Mutating a nanobody against a phosphopantetheine-binding protein

The target is a phosphopantetheine-binding protein from Actinomycetes, or possibly one domain of it: MHEEVRAVLRTVPKLAGVVDTLPVDADLWAAGMDSLTSVHVMVRLEDHFDLQFSEDALTRDTFGSIQAIAAAVSAVVASREGVTR

The starting nanobody, numbered sequentially along its chain, is: EVQLAESGGGLVEPGGSLRLSCAASGRISDILYMGWGRQAPGKQRELVATISKRMSIFYVDSVKGRFTISRDNAKNTVYLQMNSLKPEDTAVYYCNALVRLKSGHEVYSWGQGTQVTVSS

A model of the two together, with the target as the first chain:
Amino acid sequence: MHEEVRAVLRTVPKLAGVVDTLPVDADLWAAGMDSLTSVHVMVRLEDHFDLQFSEDALTRDTFGSIQAIAAAVSAVVASREGVTR
Amino acid sequence: EVQLAESGGGLVEPGGSLRLSCAASGRISDILYMGWGRQAPGKQRELVATISKRMSIFYVDSVKGRFTISRDNAKNTVYLQMNSLKPEDTAVYYCNALVRLKSGHEVYSWGQGTQVTVSS
Repeated sequence: MHEEVRAVLRTVPKLAGVVDTLPVDADLWAAGMDSLTSVHVMVRLEDHFDLQFSEDALTRDTFGSIQAIAAAVSAVVASREGVTR
Repeated sequence: EVQLAESGGGLVEPGGSLRLSCAASGRISDILYMGWGRQAPGKQRELVATISKRMSIFYVDSVKGRFTISRDNAKNTVYLQMNSLKPEDTAVYYCNALVRLKSGHEVYSWGQGTQVTVSS
């Protein structure tokens, strides 16, 4: 999951220059994440994983690290098993 | 090329309501998200609300419960219903969109902006 998330982040120009070397727990907000960038990340994650985030899942903490994003994606995937076909 | 045309701004008293509209046009294959940002004088532009093509919605905390974003995919249009307006909502409101062009390229665009003024 972390490497798929990293691949999505690589497609976002503001993060592309740093994402390959960031530890999975590194602070993305310190590395260039901002509110607009987090929306671009969210949209690309939804397209890549074919999922929809709830409003409650779309928080600053969710986009705080590769690890946090991967946890949020995994939670949505797990909760949607057998719901979306 | 993508064009974003905003409308619906104006002057309103505190507690009032406005509805912003923004229509996207051009050689568009798909609109990945649309939304609104705003910029008050002397401040940086901030994101206000977005809605993805999968209907995931984000609001900045200061507008939750007061603003509602929606989109009409058939018209490539996003709306922002702004209720319970406060003087601190005064800003130029900019439509934004991330679109996939018919060429396959993705383009992120901002509109020219529409002024919203909340004042007695």

Every structure and binding effect here is a computed guess, presumably reasonable, and none is a measurement.

1. We begin with S56T, using the starting nanobody as the template. In CDR2, Ser56 touches the target's Met42 and hydrogen-bonds to its Glu46 and Phe53 backbone. The mutation is predicted to be harmless, but no improvement, so the template stays. Threonine keeps both bonds and also reaches the target's Leu58, while framework Leu47 loses the target's Ser35.

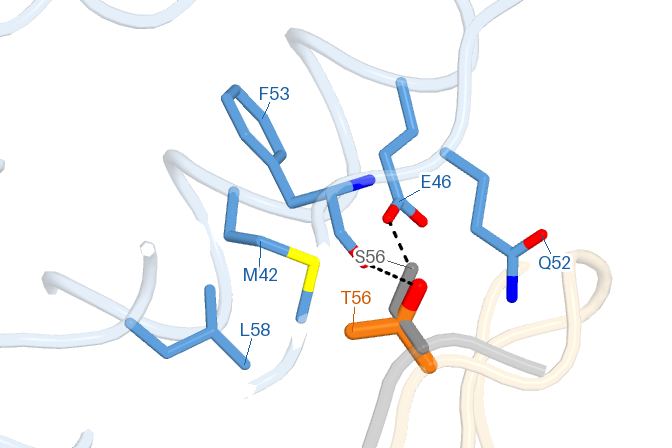
S56T, with the old side chain in gray, the new one in orange, and target residues including Met42, Glu46 and Phe53 in blue. In every panel, a dashed line is a polar contact in that particular model; a bond that most other predictions lack is treated as absent in the text.

2. Next comes K53T, where CDR2's Lys53 only grazes the target's Asp47. The variant scores level with the template and is set aside. Threonine finds no steady partner, suggesting this position contributes little. The nanobody's Tyr33 also loses its hydrogen bond to the target's His40, at no net cost.

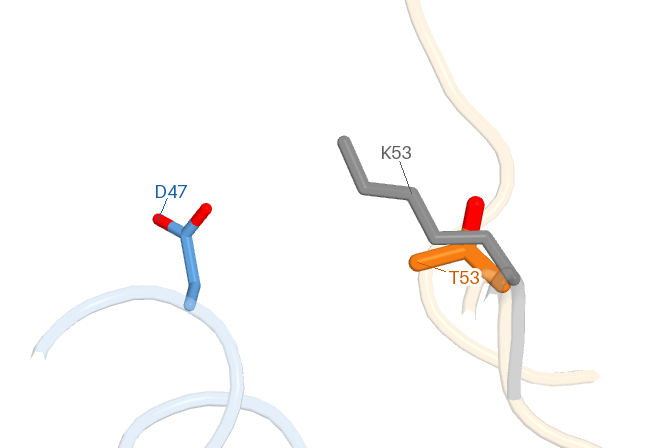
K53T beside the target's Asp47.

3. This variant combines F58W and Y108F. Phe58 in CDR2 just brushes the target's Leu58, and Tyr108 in CDR3 rests against the target's Leu36 and His40. The pair is predicted to strengthen binding and becomes the template. The larger tryptophan settles against the target's Leu58, while phenylalanine keeps tyrosine's contacts. Better hydrophobic packing is plausible, but we cannot credit either mutation alone.

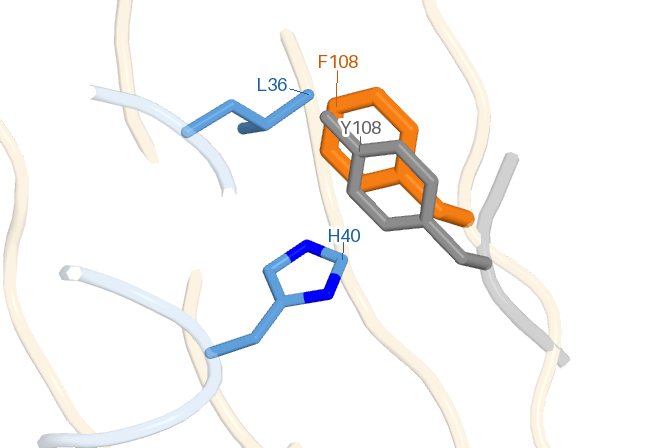
Y108F with the target's Leu36 and His40.

4. R54Y replaces a CDR2 arginine that lies along the target's Glu46 and forms salt bridges with its Asp47 and Asp50. Predicted binding hardly moves, and we keep arginine. Tyrosine preserves the backbone hydrogen bond to the target's Gln52, leans on Val43, Glu46 and Asp47, and hydrogen-bonds to Asp47. These contacts apparently make up for the salt bridges.

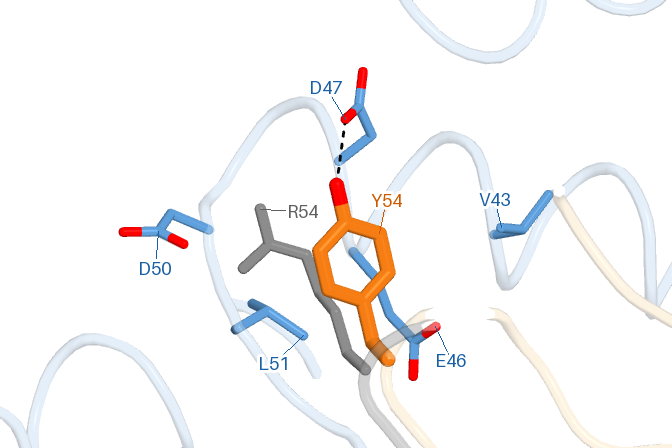
R54Y among the target's Val43, Glu46, Asp47 and Asp50.

5. In CDR3, L98F changes a leucine that touches the target's His40. Expected affinity is about the same, so leucine remains. The ring meets the same histidine and finds no further partner for its extra bulk.

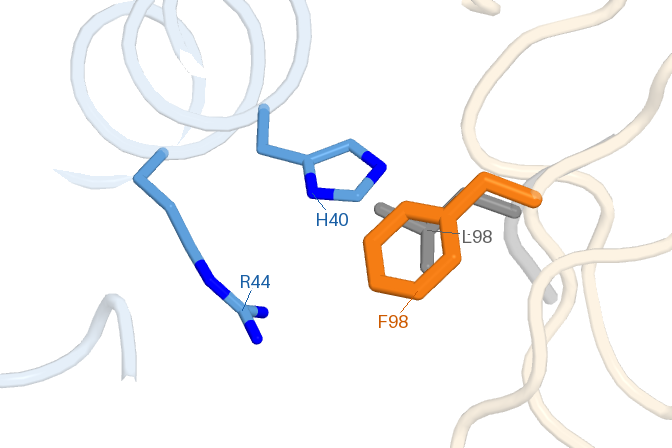
L98F near the target's His40 and Arg44.

6. Now consider S52P. In CDR2, Ser52 sits against the target's Met42 and hydrogen-bonds to its Glu46. This variant is a far poorer predicted binder and is dropped. It yields no reliable bound arrangement, so we have no new contacts to read. Proline removes the hydroxyl and constrains the backbone, which may distort the loop.

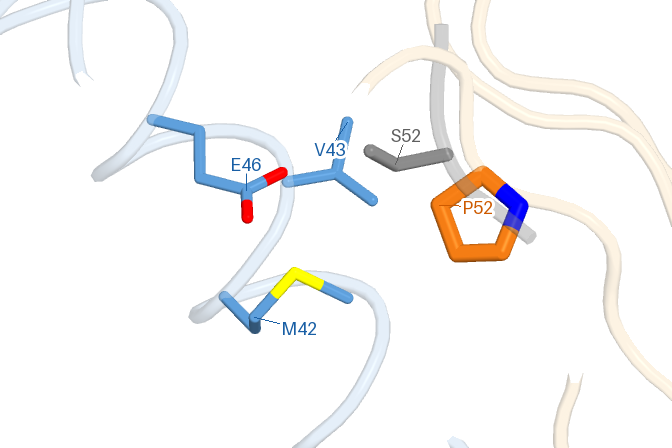
S52P with the target's Met42, Val43 and Glu46.

7. We return to S56T, now with Trp58 and Phe108 present. Here Ser56 hydrogen-bonds to the target's Glu46 and Phe53 backbone. Again the variant scores alongside the template, which stands. Threonine retains both bonds and adds contact with the target's Met42, Phe53 and Leu58. The nanobody's Lys53 gains a salt bridge to the target's Asp47, but its Met55 loses a backbone bond to the target's Gln52, perhaps offsetting the gains.

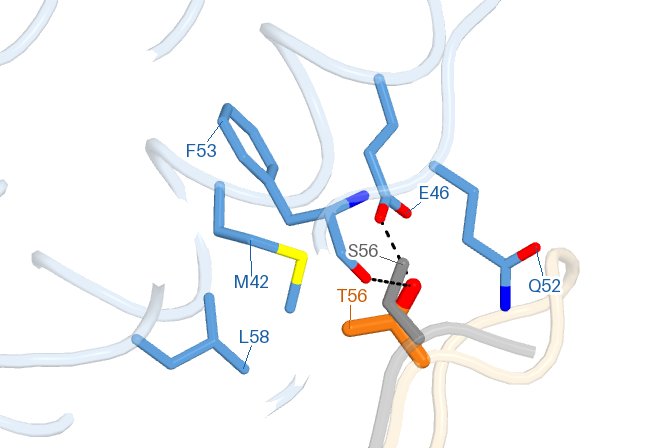
S56T facing the target's Met42, Glu46, Phe53 and Leu58.

8. S52K and E106D arrive together. Ser52 contacts the target's Met42 and Glu46, while Glu106 in CDR3 forms a salt bridge with the target's Arg44. The combination is expected to reduce affinity sharply, and both mutations are discarded. No trustworthy complex emerges. A long lysine may not fit where serine sits, though we cannot separate its effect from that of the shorter acid.

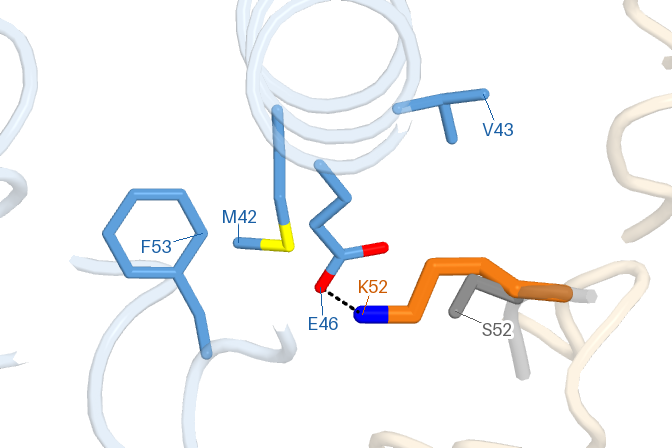
S52K near the target's Met42, Glu46 and Phe53.

9. Y59R concerns a CDR2 tyrosine lying against the target's Glu55. The result is a better predicted binder, and our new template. Arginine forms a salt bridge with that glutamate, so a complementary charge probably suits this spot better than a ring. The nanobody's Arg54 also gains a hydrogen bond to the target's Leu51 backbone, although its Arg100 now lies near the target's similarly charged Arg44.

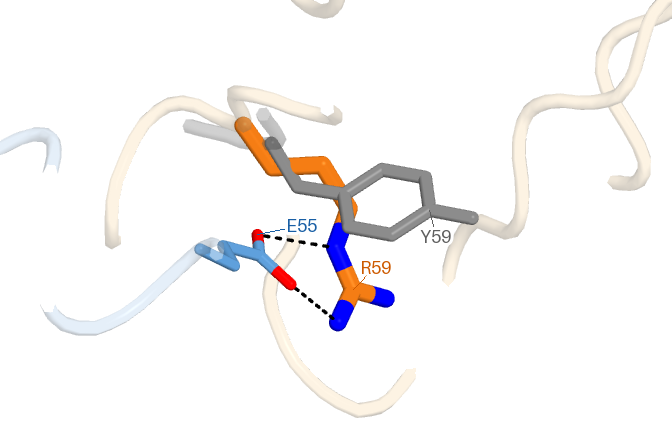
Y59R opposite the target's Glu55.

10. Over in CDR1, we have Y33F. In this template, Tyr33 touches the target's Val39 and Val43 and makes no hydrogen bond to the target. Removing its hydroxyl is predicted to be helpful, and we carry the mutation forward. Phenylalanine keeps both valines and adds the target's Leu36, while the nanobody's Trp58 reaches the target's Ser35. This greasy helical face seems to prefer a fully nonpolar ring.

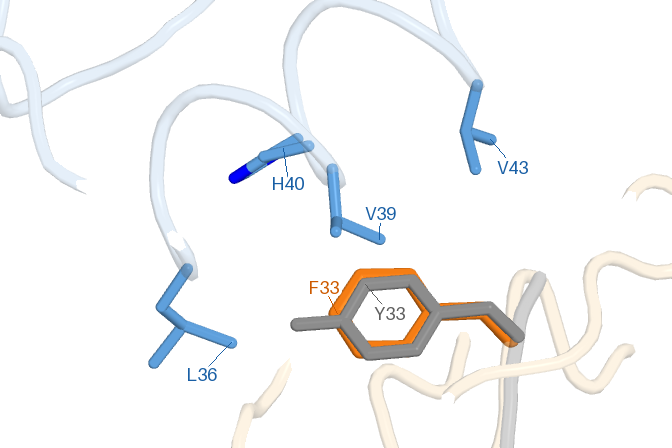
Y33F against the target's Leu36, Val39, His40 and Val43.

11. R100T removes the CDR3 positive charge that sits close to the target's Arg44. The variant scores about even with the template, so arginine stays. Threonine makes no lasting contact with the target, and the repulsion it relieves was probably minor.

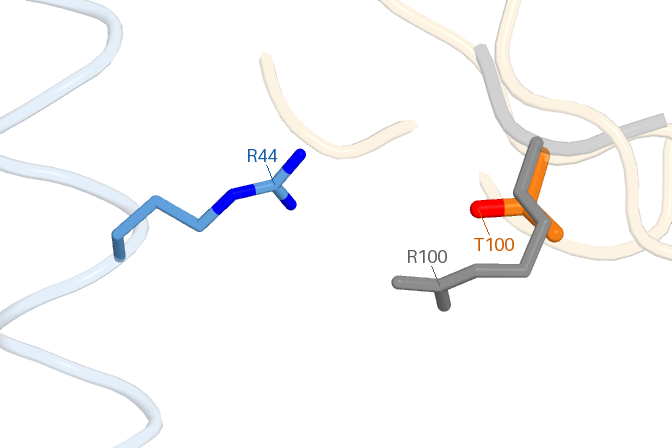
R100T near the target's Arg44.

12. With S56Q, we replace the serine that touches the target's Met42 and hydrogen-bonds to its Glu46 and Phe53 backbone. Glutamine is predicted to weaken binding greatly and is not kept. It still bonds to that backbone and contacts the target's Met42 and Leu58, but the bond to Glu46 disappears. The nanobody's Arg54 also loses its bond to the Glu46 backbone. The longer side chain likely disturbs the loop's fit around this glutamate.

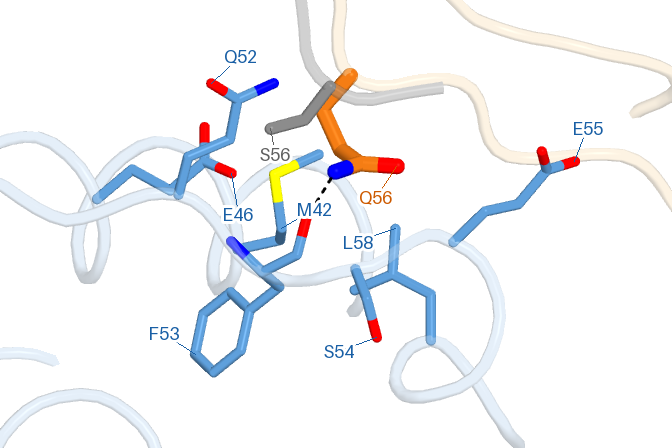
S56Q with the target's Met42, Glu46, Phe53 and Leu58.

13. S56Y puts a ring in place of the same serine, with the same three partners. This variant falls far below the template in the predictions and is dropped too. Tyrosine touches the target's Met42, Phe53, Ser54 and Leu58, yet makes neither of serine's hydrogen bonds, and the nanobody's Arg54 again loses the Glu46 backbone. Broader contact apparently cannot compensate, and a hydroxyl this far out does not substitute for serine's.

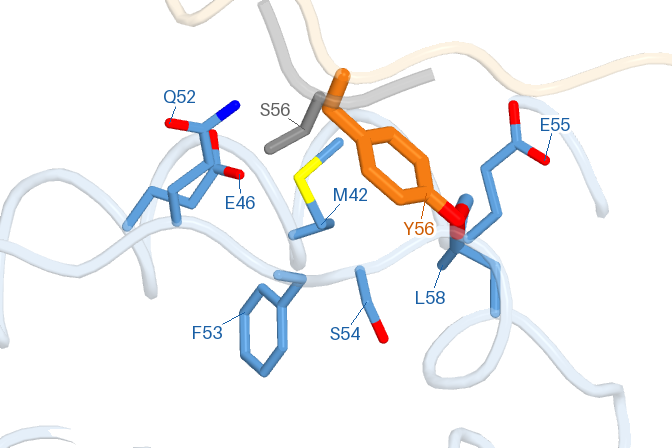
S56Y with the target's Met42, Glu46, Phe53, Ser54 and Leu58.

14. E106L takes away the glutamate paired with the target's Arg44. The change is predicted to be harmless, without benefit, and the template is unchanged. Leucine only skims Arg44, while the nanobody's Phe33 and Phe108 gain contact with the target's His40. The salt bridge looks dispensable, which makes S52K the likelier, though unproven, cause of the drop in variant 8.

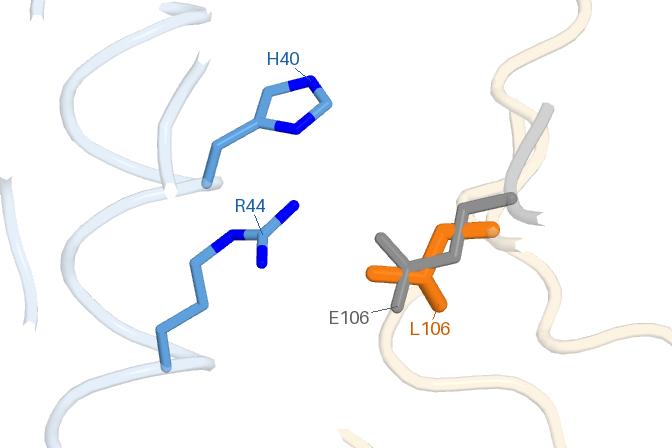
E106L near the target's His40 and Arg44.

15. S56T comes up again, with Phe33 and Arg59 now present. Ser56 still touches the target's Met42 and bonds to its Glu46 and Phe53 backbone. This time the mutation is expected to enhance affinity, and it enters the template. Threonine keeps the Glu46 bond, gives up the backbone bond, and nestles against Met42, Glu46 and Phe53. The nanobody's Phe33 gains the target's His40, and its Ile57 gains the target's Glu55. The benefit seems to depend on the surrounding residues, though the contacts do not fully explain why.

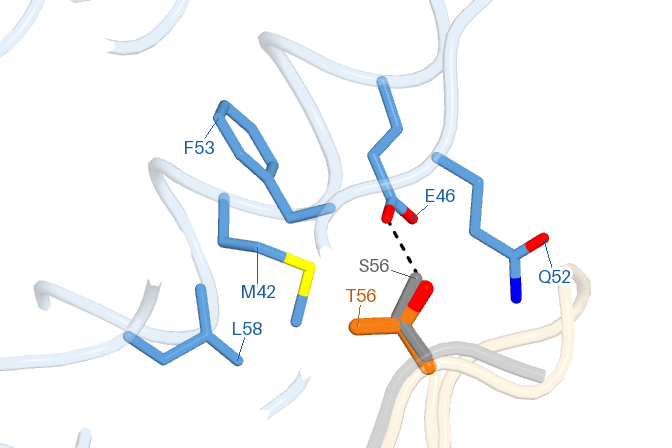
S56T amid the target's Met42, Glu46, Gln52 and Phe53.

16. W58L shrinks the tryptophan that now spans the target's Ser35, Val39 and Leu58. The variant scores below the template, so tryptophan remains. Of those three partners, leucine reaches only the target's Leu58, and the nanobody's Ile57 loses the target's Glu55. Covering this patch probably takes a broad side chain.

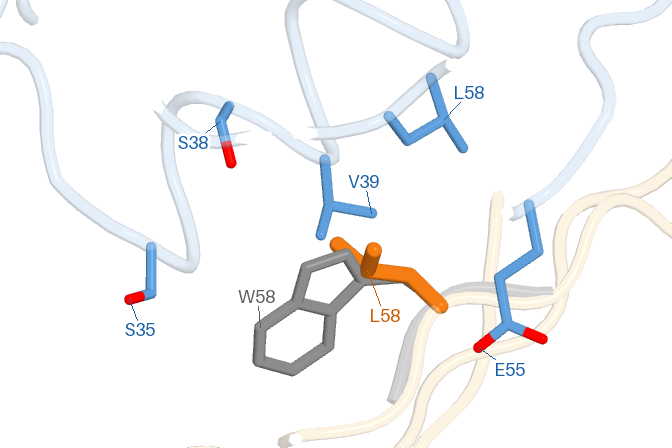
W58L with the target's Ser35, Val39 and Leu58.

17. In CDR1, L32I alters a leucine in only glancing contact with the target's Val43 and Arg44. The predicted effect is neutral, and we keep leucine. Isoleucine rests on Val43. Elsewhere the nanobody's Thr56 gains a hydrogen bond to the target's Gln52 while its Ser52 loses one to the target's Glu46, and these shifts appear to balance.

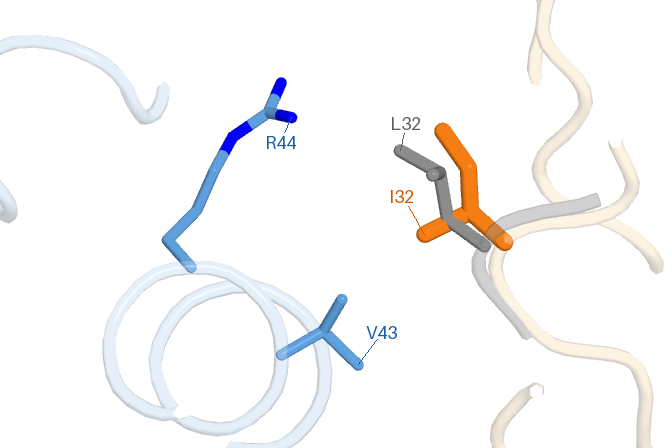
L32I beside the target's Val43 and Arg44.

18. F33A removes the ring covering the target's Leu36, Val39, His40 and Val43. It is predicted to be harmful, and phenylalanine stays. Alanine scarcely reaches the two valines, and the nanobody's Trp58 loses the target's Ser35 and Val39. The ring thus seems both to cover the helix and to help seat the tryptophan.

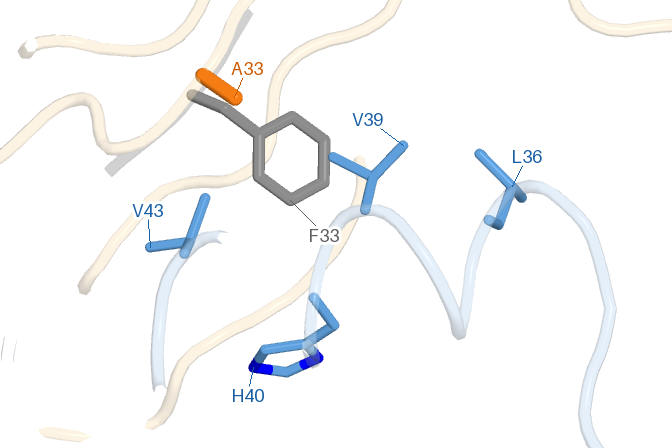
F33A facing the target's Leu36, Val39, His40 and Val43.

19. L32D places a negative charge where Leu32 brushes the target's Val43 and Arg44. Predicted binding is essentially unchanged, so the template holds. Aspartate touches Val43 and lies near the target's Asp47, another acid. Tolerating both isoleucine and aspartate suggests that this position is peripheral.

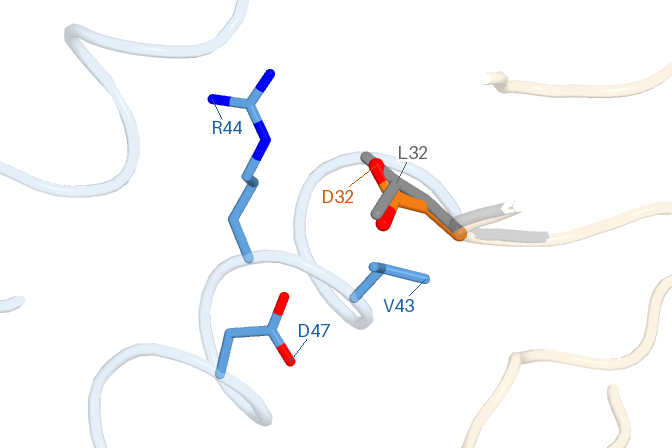
L32D near the target's Val43, Arg44 and Asp47.

The best design overall is variant 15, which carries Y33F, S56T, F58W, Y59R and Y108F. It is a far better predicted binder than the starting nanobody, with a confidently modelled interface: EVQLAESGGGLVEPGGSLRLSCAASGRISDILFMGWGRQAPGKQRELVATISKRMTIWRVDSVKGRFTISRDNAKNTVYLQMNSLKPEDTAVYYCNALVRLKSGHEVFSWGQGTQVTVSS

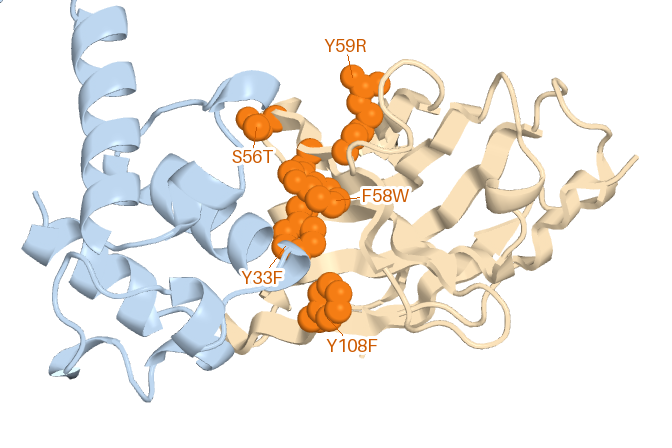
The final complex, with the target in pale blue, the nanobody in pale orange, and side chains that differ from the start as orange spheres.

So what does this target want? The predictions favor aromatic coverage of its helical face, with phenylalanine at nanobody position 33 over the target's Leu36, Val39, His40 and Val43, and tryptophan at 58 across the target's Ser35, Val39 and Leu58. Around the target's Glu46, they favor small hydroxyl side chains: serine at nanobody position 52, and serine or, in the final setting, threonine at 56. Opposite the target's Glu55, they favor arginine at 59.

Nanobody positions 32, 53, 54, 98, 100 and 106 tolerate the single substitutions tried, so not every salt bridge is essential. The predictions argue against shrinking the rings at 33 and 58, and most strongly against long or bulky side chains at 56 and against proline, or probably lysine, at 52.